# Editing an antibody against a Nitrospirota UPF0235 protein

The target is UPF0235 protein D6726_05970 from a Nitrospirota bacterium, or possibly one domain of it. Its binding site spans several strands and the neighbouring loops, and the binder is an antibody Fv. All structures and binding effects here are computed, not measured, and may be mistaken.

Target sequence: MEKLTLRDIPYKKGKGGIIIQVKVEPRSSRTEVAGVHGEALKVKLTAPPVEGKANKQLIEVLADHFNIKKRDVEVLRGETGRLKTILLKGIGD

Starting antibody: VH: EVQLVESGGVLVKPGGSLKLSCAASGFSLDVLLMSWVRQTPEKRLEWVATINVILDKTYYTDDVKGRFTVSRDNARNNLFLQMSHLRSEDTGIYYCSRYDEETDYFFWGRGTTLTVSS VL: DIQMTQSPTSLSVSVGETVTITCRISENIDDDLAWYQQKEGKSPQLLVYAADNLLDGVPSRFSGSGSGTQYSLKINSLQSEDFGNYYCQHFSVGSQTFGGGTKVEIK

Predicted starting complex, target first:
Amino acid sequence: MEKLTLRDIPYKKGKGGIIIQVKVEPRSSRTEVAGVHGEALKVKLTAPPVEGKANKQLIEVLADHFNIKKRDVEVLRGETGRLKTILLKGIGD
Amino acid sequence: EVQLVESGGVLVKPGGSLKLSCAASGFSLDVLLMSWVRQTPEKRLEWVATINVILDKTYYTDDVKGRFTVSRDNARNNLFLQMSHLRSEDTGIYYCSRYDEETDYFFWGRGTTLTVSS
Amino acid sequence: DIQMTQSPTSLSVSVGETVTITCRISENIDDDLAWYQQKEGKSPQLLVYAADNLLDGVPSRFSGSGSGTQYSLKINSLQSEDFGNYYCQHFSVGSQTFGGGTKVEIK
Repeated sequence: MEKLTLRDIPYKKGKGGIIIQVKVEPRSSRTEVAGVHGEALKVKLTAPPVEGKANKQLIEVLADHFNIKKRDVEVLRGETGRLKTILLKGIGD
Repeated sequence: EVQLVESGGVLVKPGGSLKLSCAASGFSLDVLLMSWVRQTPEKRLEWVATINVILDKTYYTDDVKGRFTVSRDNARNNLFLQMSHLRSEDTGIYYCSRYDEETDYFFWGRGTTLTVSS
Repeated sequence: DIQMTQSPTSLSVSVGETVTITCRISENIDDDLAWYQQKEGKSPQLLVYAADNLLDGVPSRFSGSGSGTQYSLKINSLQSEDFGNYYCQHFSVGSQTFGGGTKVEIK
């Protein structure tokens, strides 16, 4: 299965990169970038949705998926919700 | 404190046009999502349109594509629904709503009533 | 397209009874479901989000449950202020889907 690319993911040009929306499914059996659902990238996480644990895991999963550093993944909005606005720095052309 | 107030609903003949407004107060328009949802006389809720403010994209239910357009005026903190070629099936109470990041779902305005009848 | 089937369409019940409303969805939505209450003359108000999270300020007699393709809203010991219409909702970033609604009325 081919890895999802920017062609497959709705995004907007942002400061030094791209902005995407991610819908998080916490407490899953495994982590997974599960495709695009309703214009957002769906990401399954094993972490519970408490006190930033899910956000920390999300950053790790996205950094690995896009082959960028964790510091280049920034949660712009949605710290406590399942719909998150994410800046991916150094991506896009 | 946070309020959404819809206006512009009136009686319109079939084939007519109308623009609904939604005034937002108590928050800035940098919210993620805003939507129009209508409630039919039979009390069914039907999603009409969404604007994704972050991605600057708009989405419509199939029934209204080509007839309705969502827009917004950031300076006045307003969301609009421009409607044309109105049908009797468009009759209902039109709500605007905004996504709430805390609850991960939408909160609704007060509604404005549109009647499409001869 | 996601289809949502809400049942029953109506209930006639007395104060103090327990009510269960069910929402069945055509595909697995991974608990991404909300419940709304609409009282006469008012707009819909959120009760439950993410299937089982009760919104602050909503009485504890309300609870949500379910997973996958089937979800329920339960009202324990129904009170007179609980009569009205109830709706389940699933949202995708670009669209929303609603159940057909359930009218809860006095027997």

Heavy-chain residues carry the prefix H:, light-chain residues L:, and target residues no prefix. Numbering runs sequentially along each chain. Every mutant is built on, and compared with, the baseline: the best design so far.

## 1. What does D to K at position H:104 do?

Result: The mutant is predicted to bind far more weakly. In the baseline, this CDR-H3 aspartate lies against R82 and hydrogen-bonds to its backbone. With lysine there is no reliable pose to inspect, but a positive charge beside an arginine is a plausible cause. Aspartate stays.

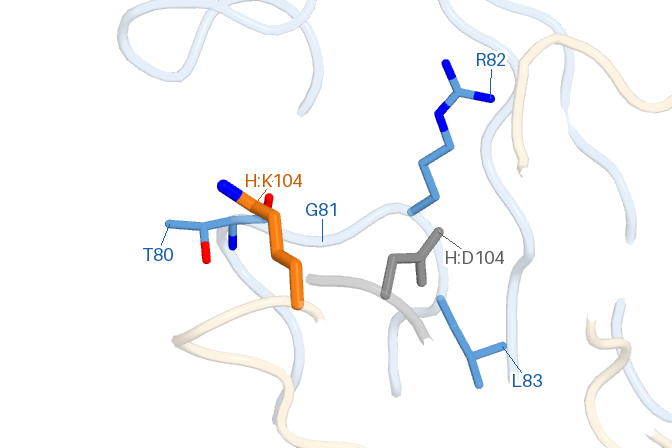
D to K at H:104 near target T80, G81, R82 and L83, with the old side chain gray, the new one orange and target residues blue. Throughout, dashed lines are the polar contacts of just the one model drawn; only those that persist from model to model count as bonds in the text.

## 2. How does F to I at position L:91 fare?

Result: Computed binding is about unchanged. The backbone of this CDR-L3 phenylalanine hydrogen-bonds to K23, whereas isoleucine makes no lasting target contact. Elsewhere, H:K57 gains a salt bridge to E39 and H:D30 loses one to R77, so gains and losses may cancel. The edit is not kept.

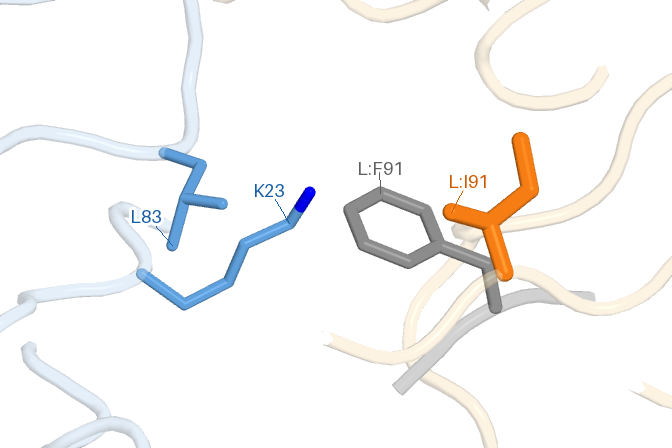
F to I at L:91, with target K23 and L83.

## 3. What about L to S at position H:29 with V to L at position L:93?

Result: The pair scores above the baseline, and both edits carry forward. Neither residue at H:29, in CDR-H1, holds a target contact. In CDR-L3, leucine keeps valine's backbone hydrogen bond with G38 and its contacts with E39 and L83, while also reaching Q21 and A40. Fuller packing may help, but neither edit is tested alone, so the credit cannot be assigned.

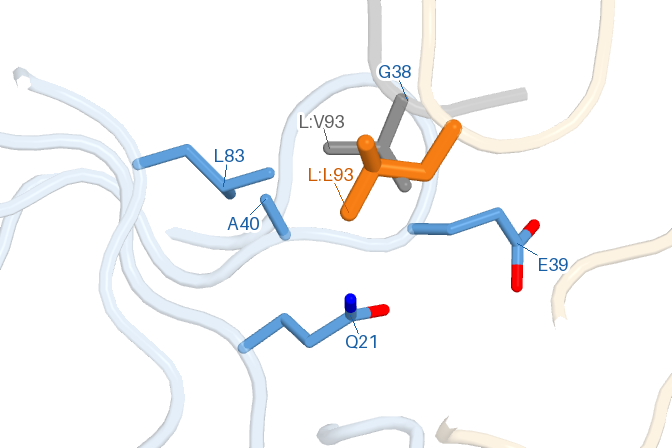
V to L at L:93, with target Q21, G38, E39, A40 and L83.

## 4. What follows from L to I at position L:93?

Result: Predicted binding holds about level. Isoleucine touches the same residues as leucine and preserves the backbone bond with G38. This patch appears to accept either branching pattern in a hydrophobic side chain of this size. Leucine remains.

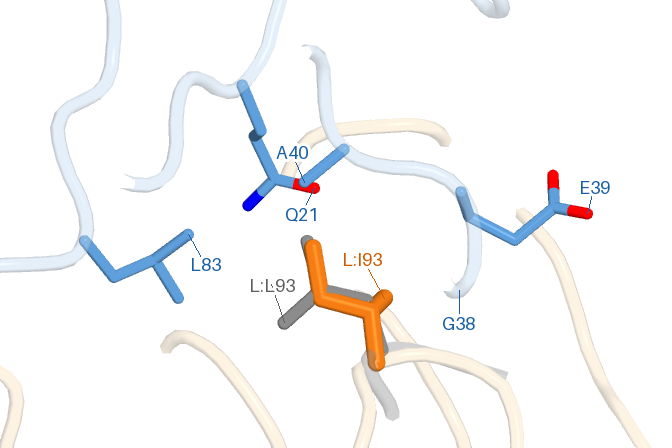
L to I at L:93, with target Q21, G38, E39, A40 and L83.

## 5. How does D to S at position L:30 compare?

Result: Computed binding goes up. The CDR-L1 aspartate sits close to E25, another negative charge. Serine instead hydrogen-bonds to E25 and K42, and its backbone bonds to R82. A small, neutral hydroxyl probably suits this mix of charges because it can partner with either sign. Serine joins the baseline.

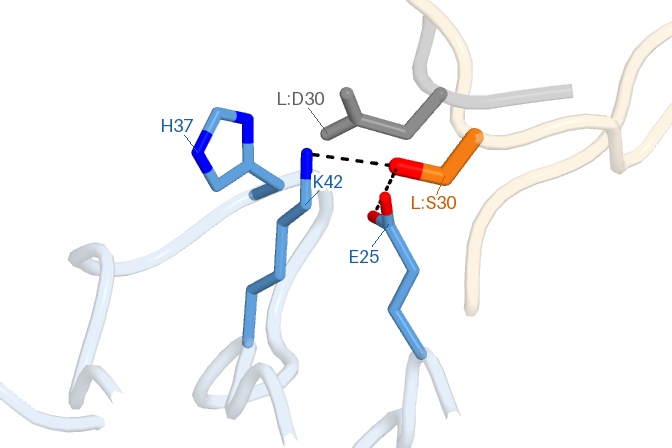
D to S at L:30, with target E25, H37 and K42.

## 6. What happens with D to L at position H:104?

Result: This mutant is predicted to bind worse. In the current baseline, the aspartate forms a salt bridge with R82. Leucine is similar in size but uncharged, and it finds no stable contact. The lost charge pair is a likely cause, and the edit is dropped.

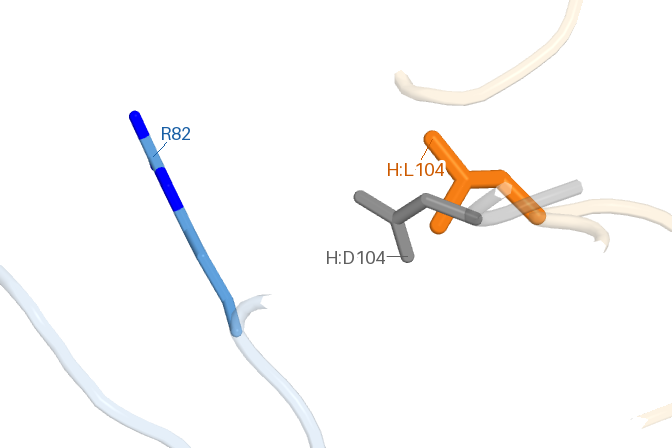
D to L at H:104, with target R82.

## 7. And D to P at position H:104?

Result: Computed binding goes down. Proline also gives up the R82 salt bridge without making a contact of its own. As with leucine, the backbone bonds from H:D30 and H:V31 to R77 disappear too. The shared pattern points more to the missing aspartate than to proline's rigidity, and the baseline stands.

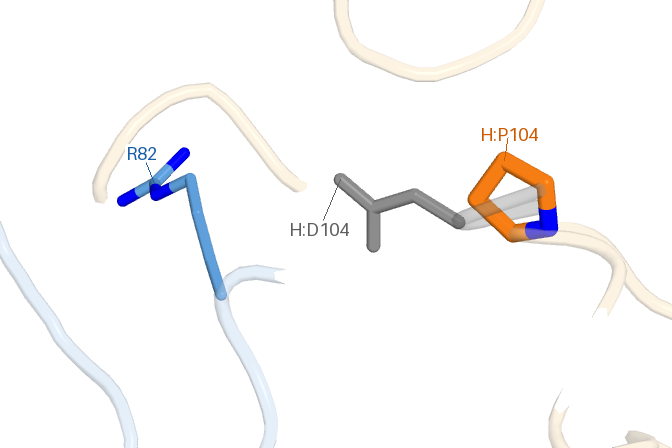
D to P at H:104, with target R82.

## 8. What does S to A at position L:92 change?

Result: Alanine scores below the baseline. This CDR-L3 serine rests against G38, which alanine only grazes. Contacts from H:L32 to L83 and H:L55 to P10 also vanish. The hydroxyl may help seat the loop, so its removal could be felt across the interface. Serine is retained.

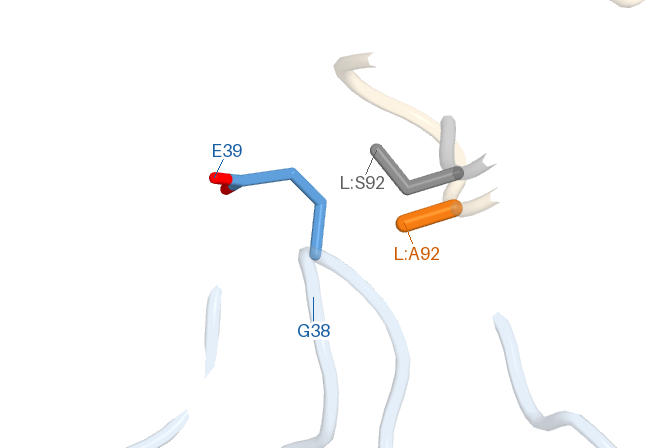
S to A at L:92, with target G38 and E39.

## 9. How does Y to W at position H:99 play out?

Result: Computed binding falls sharply. Both aromatic rings contact L83 from CDR-H3, but the mutant loses hydrogen bonds from H:E102 to T80 and from the H:V31 backbone to R77. The larger ring may displace its neighbours, though the local contacts do not explain so large a drop. Tyrosine stays.

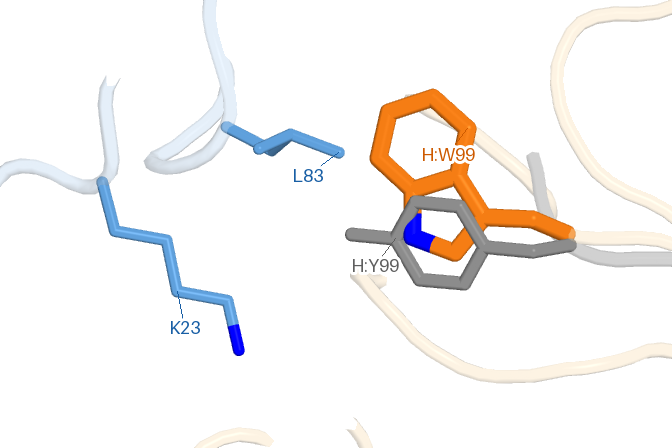
Y to W at H:99, with target K23 and L83.

## 10. What comes of F to L at position L:91?

Result: The mutant is predicted to bind more tightly and becomes the baseline. Phenylalanine by now only brushes K23, and leucine has no persistent target contact. However, H:D104 gains a salt bridge to K23, and L:S92 a hydrogen bond to the G38 backbone.

The benefit seems indirect. Isoleucine brings no gain on an earlier baseline, so shrinking the side chain is not a full explanation. Leucine's shape or the intervening edits may matter.

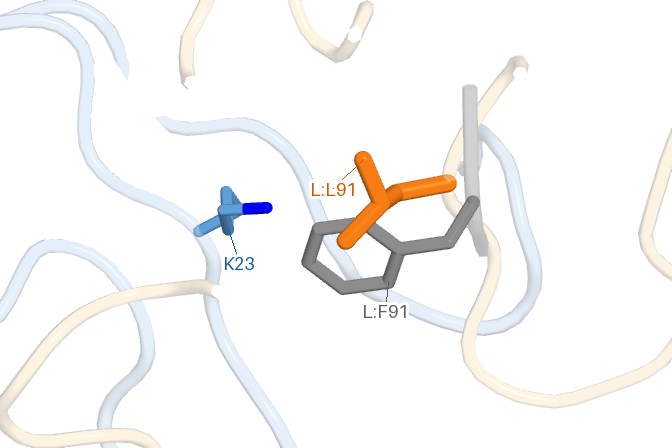
F to L at L:91, with target K23.

## 11. What is the effect of I to Y at position H:54?

Result: Tyrosine scores far below the baseline and is discarded. The CDR-H2 isoleucine nestles against Q21 and R77, with its backbone bonded to K12. Tyrosine keeps that bond and the R77 contact, trading Q21 for packing with K12, I19, L76 and T85.

Meanwhile, H:D104 loses its salt bridge to R82, and H:L55 leaves P10. The ring may shift the antibody at a cost that its extra contacts cannot repay.

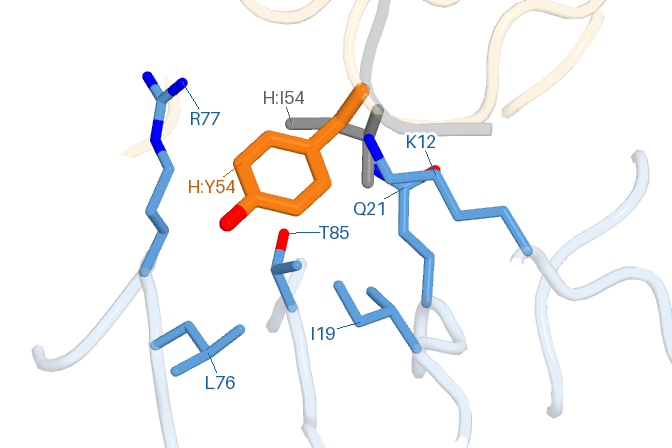
I to Y at H:54, with target K12, I19, Q21, L76, R77 and T85.

## 12. Where does L to F at position H:32 lead?

Result: The edit is predicted to weaken binding. This CDR-H1 leucine lies against R77 and L83. Phenylalanine keeps both and adds Q21, but neighbouring H:V31 loses its backbone bond to R77. Extra bulk may nudge the loop out of place, and leucine is kept.

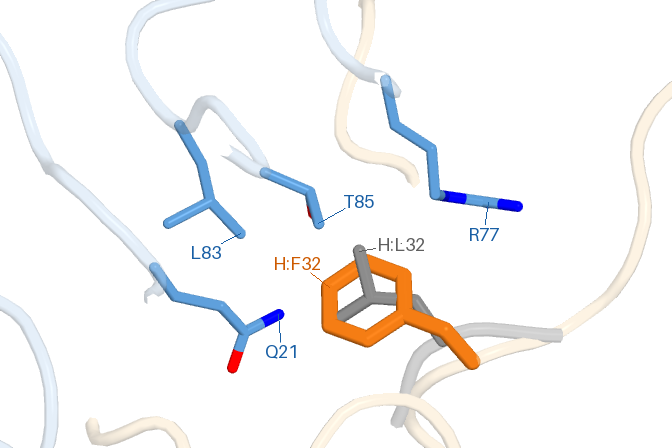
L to F at H:32, with target Q21, R77, L83 and T85.

## 13. What about L to Y at position H:55 with E to W at position H:101?

Result: Together they are predicted to bind much worse, and neither is adopted. In CDR-H2, tyrosine retains leucine's contacts with P10, Y11 and Q21, reaches E39, and hydrogen-bonds to the backbones of Q21 and E39. In CDR-H3, tryptophan keeps the L83 contact and adds G78, but forfeits glutamate's salt bridge to R77.

CDR-H1 also loses backbone bonds and packing with R77, although H:D30 gains a salt bridge to it. Disruption around R77 is a reasonable suspect, but the edits cannot be judged separately.

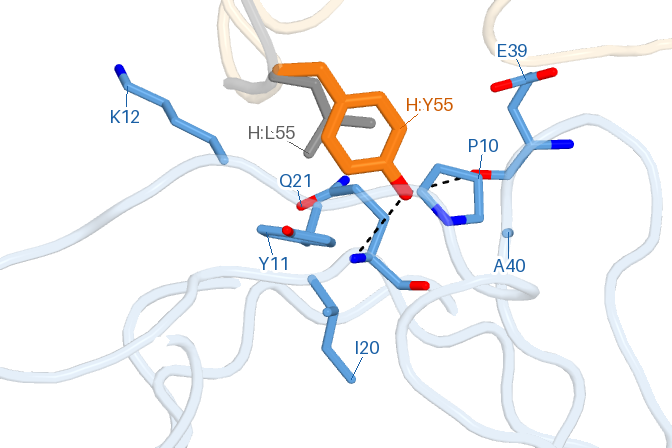
L to Y at H:55, with target P10, Y11, K12, I20, Q21, E39 and A40.

## 14. How does D to W at position H:104 turn out?

Result: Computed binding declines. The aspartate now forms salt bridges with both K23 and R82, while tryptophan only leans against G81 and R82. Aspartate stays, having outscored a basic, an aliphatic, a cyclic and an aromatic replacement. Its negative charge is probably what this spot favors.

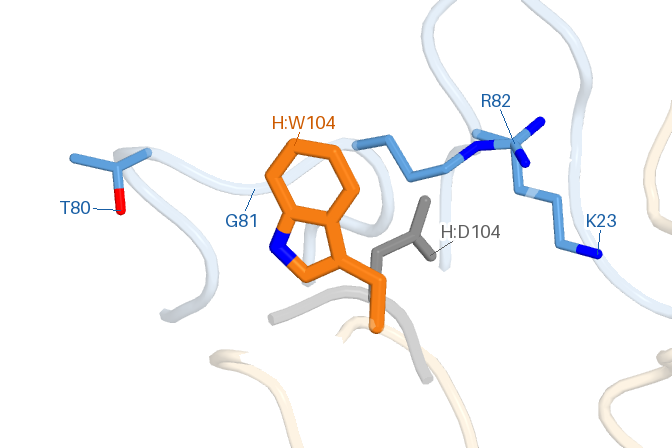
D to W at H:104, with target K23, T80, G81 and R82.

## 15. What does L to P at position H:55 do?

Result: Predicted binding drops steeply. Leucine spans P10, Y11 and Q21, but proline reaches only P10. H:I54 picks up new contacts, while H:N52 loses its hydrogen bond to Q21. A short, constrained residue likely covers less of the patch and reshapes CDR-H2. The baseline keeps leucine.

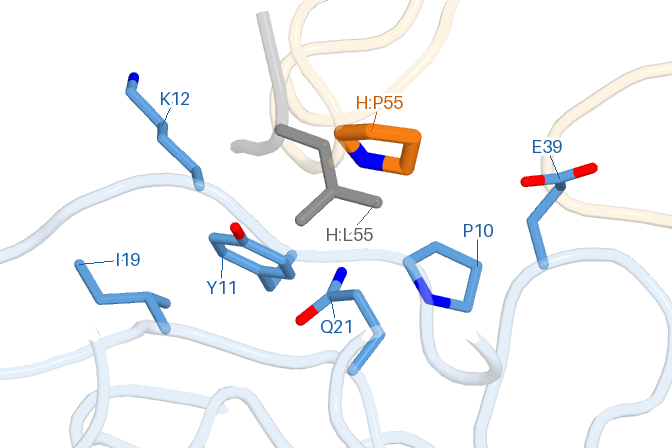
L to P at H:55, with target P10, Y11, K12, I19, Q21 and E39.

## 16. What happens with N to S at position H:52?

Result: The mutant scores far below the baseline and is set aside. This CDR-H2 asparagine hydrogen-bonds to Q21. Serine may be too short to do the same, but its modelled pose is too uncertain to confirm that.

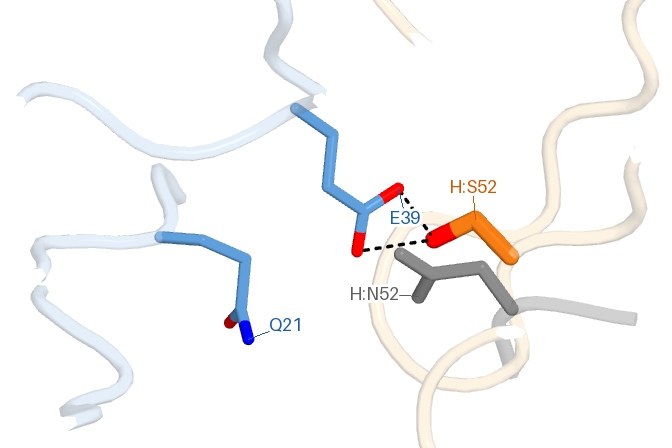
N to S at H:52, with target Q21 and E39.

## The resulting design

The best design is mutant 10, which carries L to S at H:29, D to S at L:30, F to L at L:91 and V to L at L:93. It is predicted to bind far better than the start, with a confidently modelled interface.

Final antibody: VH: EVQLVESGGVLVKPGGSLKLSCAASGFSSDVLLMSWVRQTPEKRLEWVATINVILDKTYYTDDVKGRFTVSRDNARNNLFLQMSHLRSEDTGIYYCSRYDEETDYFFWGRGTTLTVSS VL: DIQMTQSPTSLSVSVGETVTITCRISENISDDLAWYQQKEGKSPQLLVYAADNLLDGVPSRFSGSGSGTQYSLKINSLQSEDFGNYYCQHLSLGSQTFGGGTKVEIK

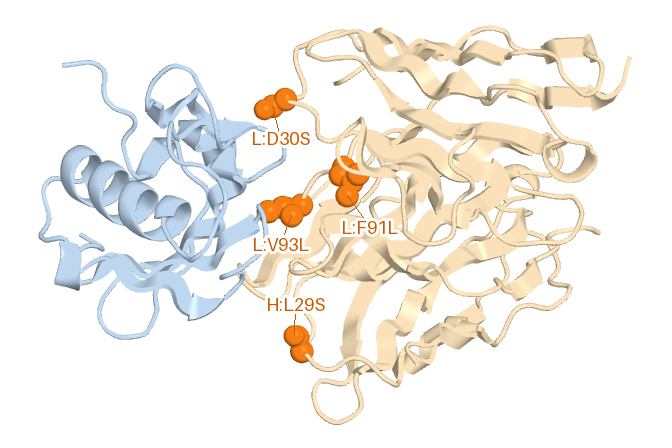
The whole final complex, with the target pale blue, the binder pale orange and side chains that differ from the start as orange spheres.

## What this target wants

The predictions favor acidic partners for the target's basic residues: H:D104 for K23 and R82, H:E101 for R77, and L:D32 for K23, K42 and R82. Of these, only H:104 is tested alone. Beside acidic E25, they prefer neutral serine at L:30.

They also favor keeping H:N52 bonded to Q21, L:S92 against G38, and the CDR-H1 backbone bonded to R77. Medium-sized aliphatic side chains suit the packing positions: leucine at H:32 and H:55, isoleucine at H:54, and either at L:93. Tyrosine suits H:99 against L83, and leucine at L:91 seems to help indirectly.

The edits to avoid, by these predictions, are removing the H:104 charge, trimming H:52 or L:92, putting proline at H:55, and adding aromatic bulk at H:32, H:54 or H:99. Larger rings often touch more of this target, yet computed binding falls as established polar contacts are lost.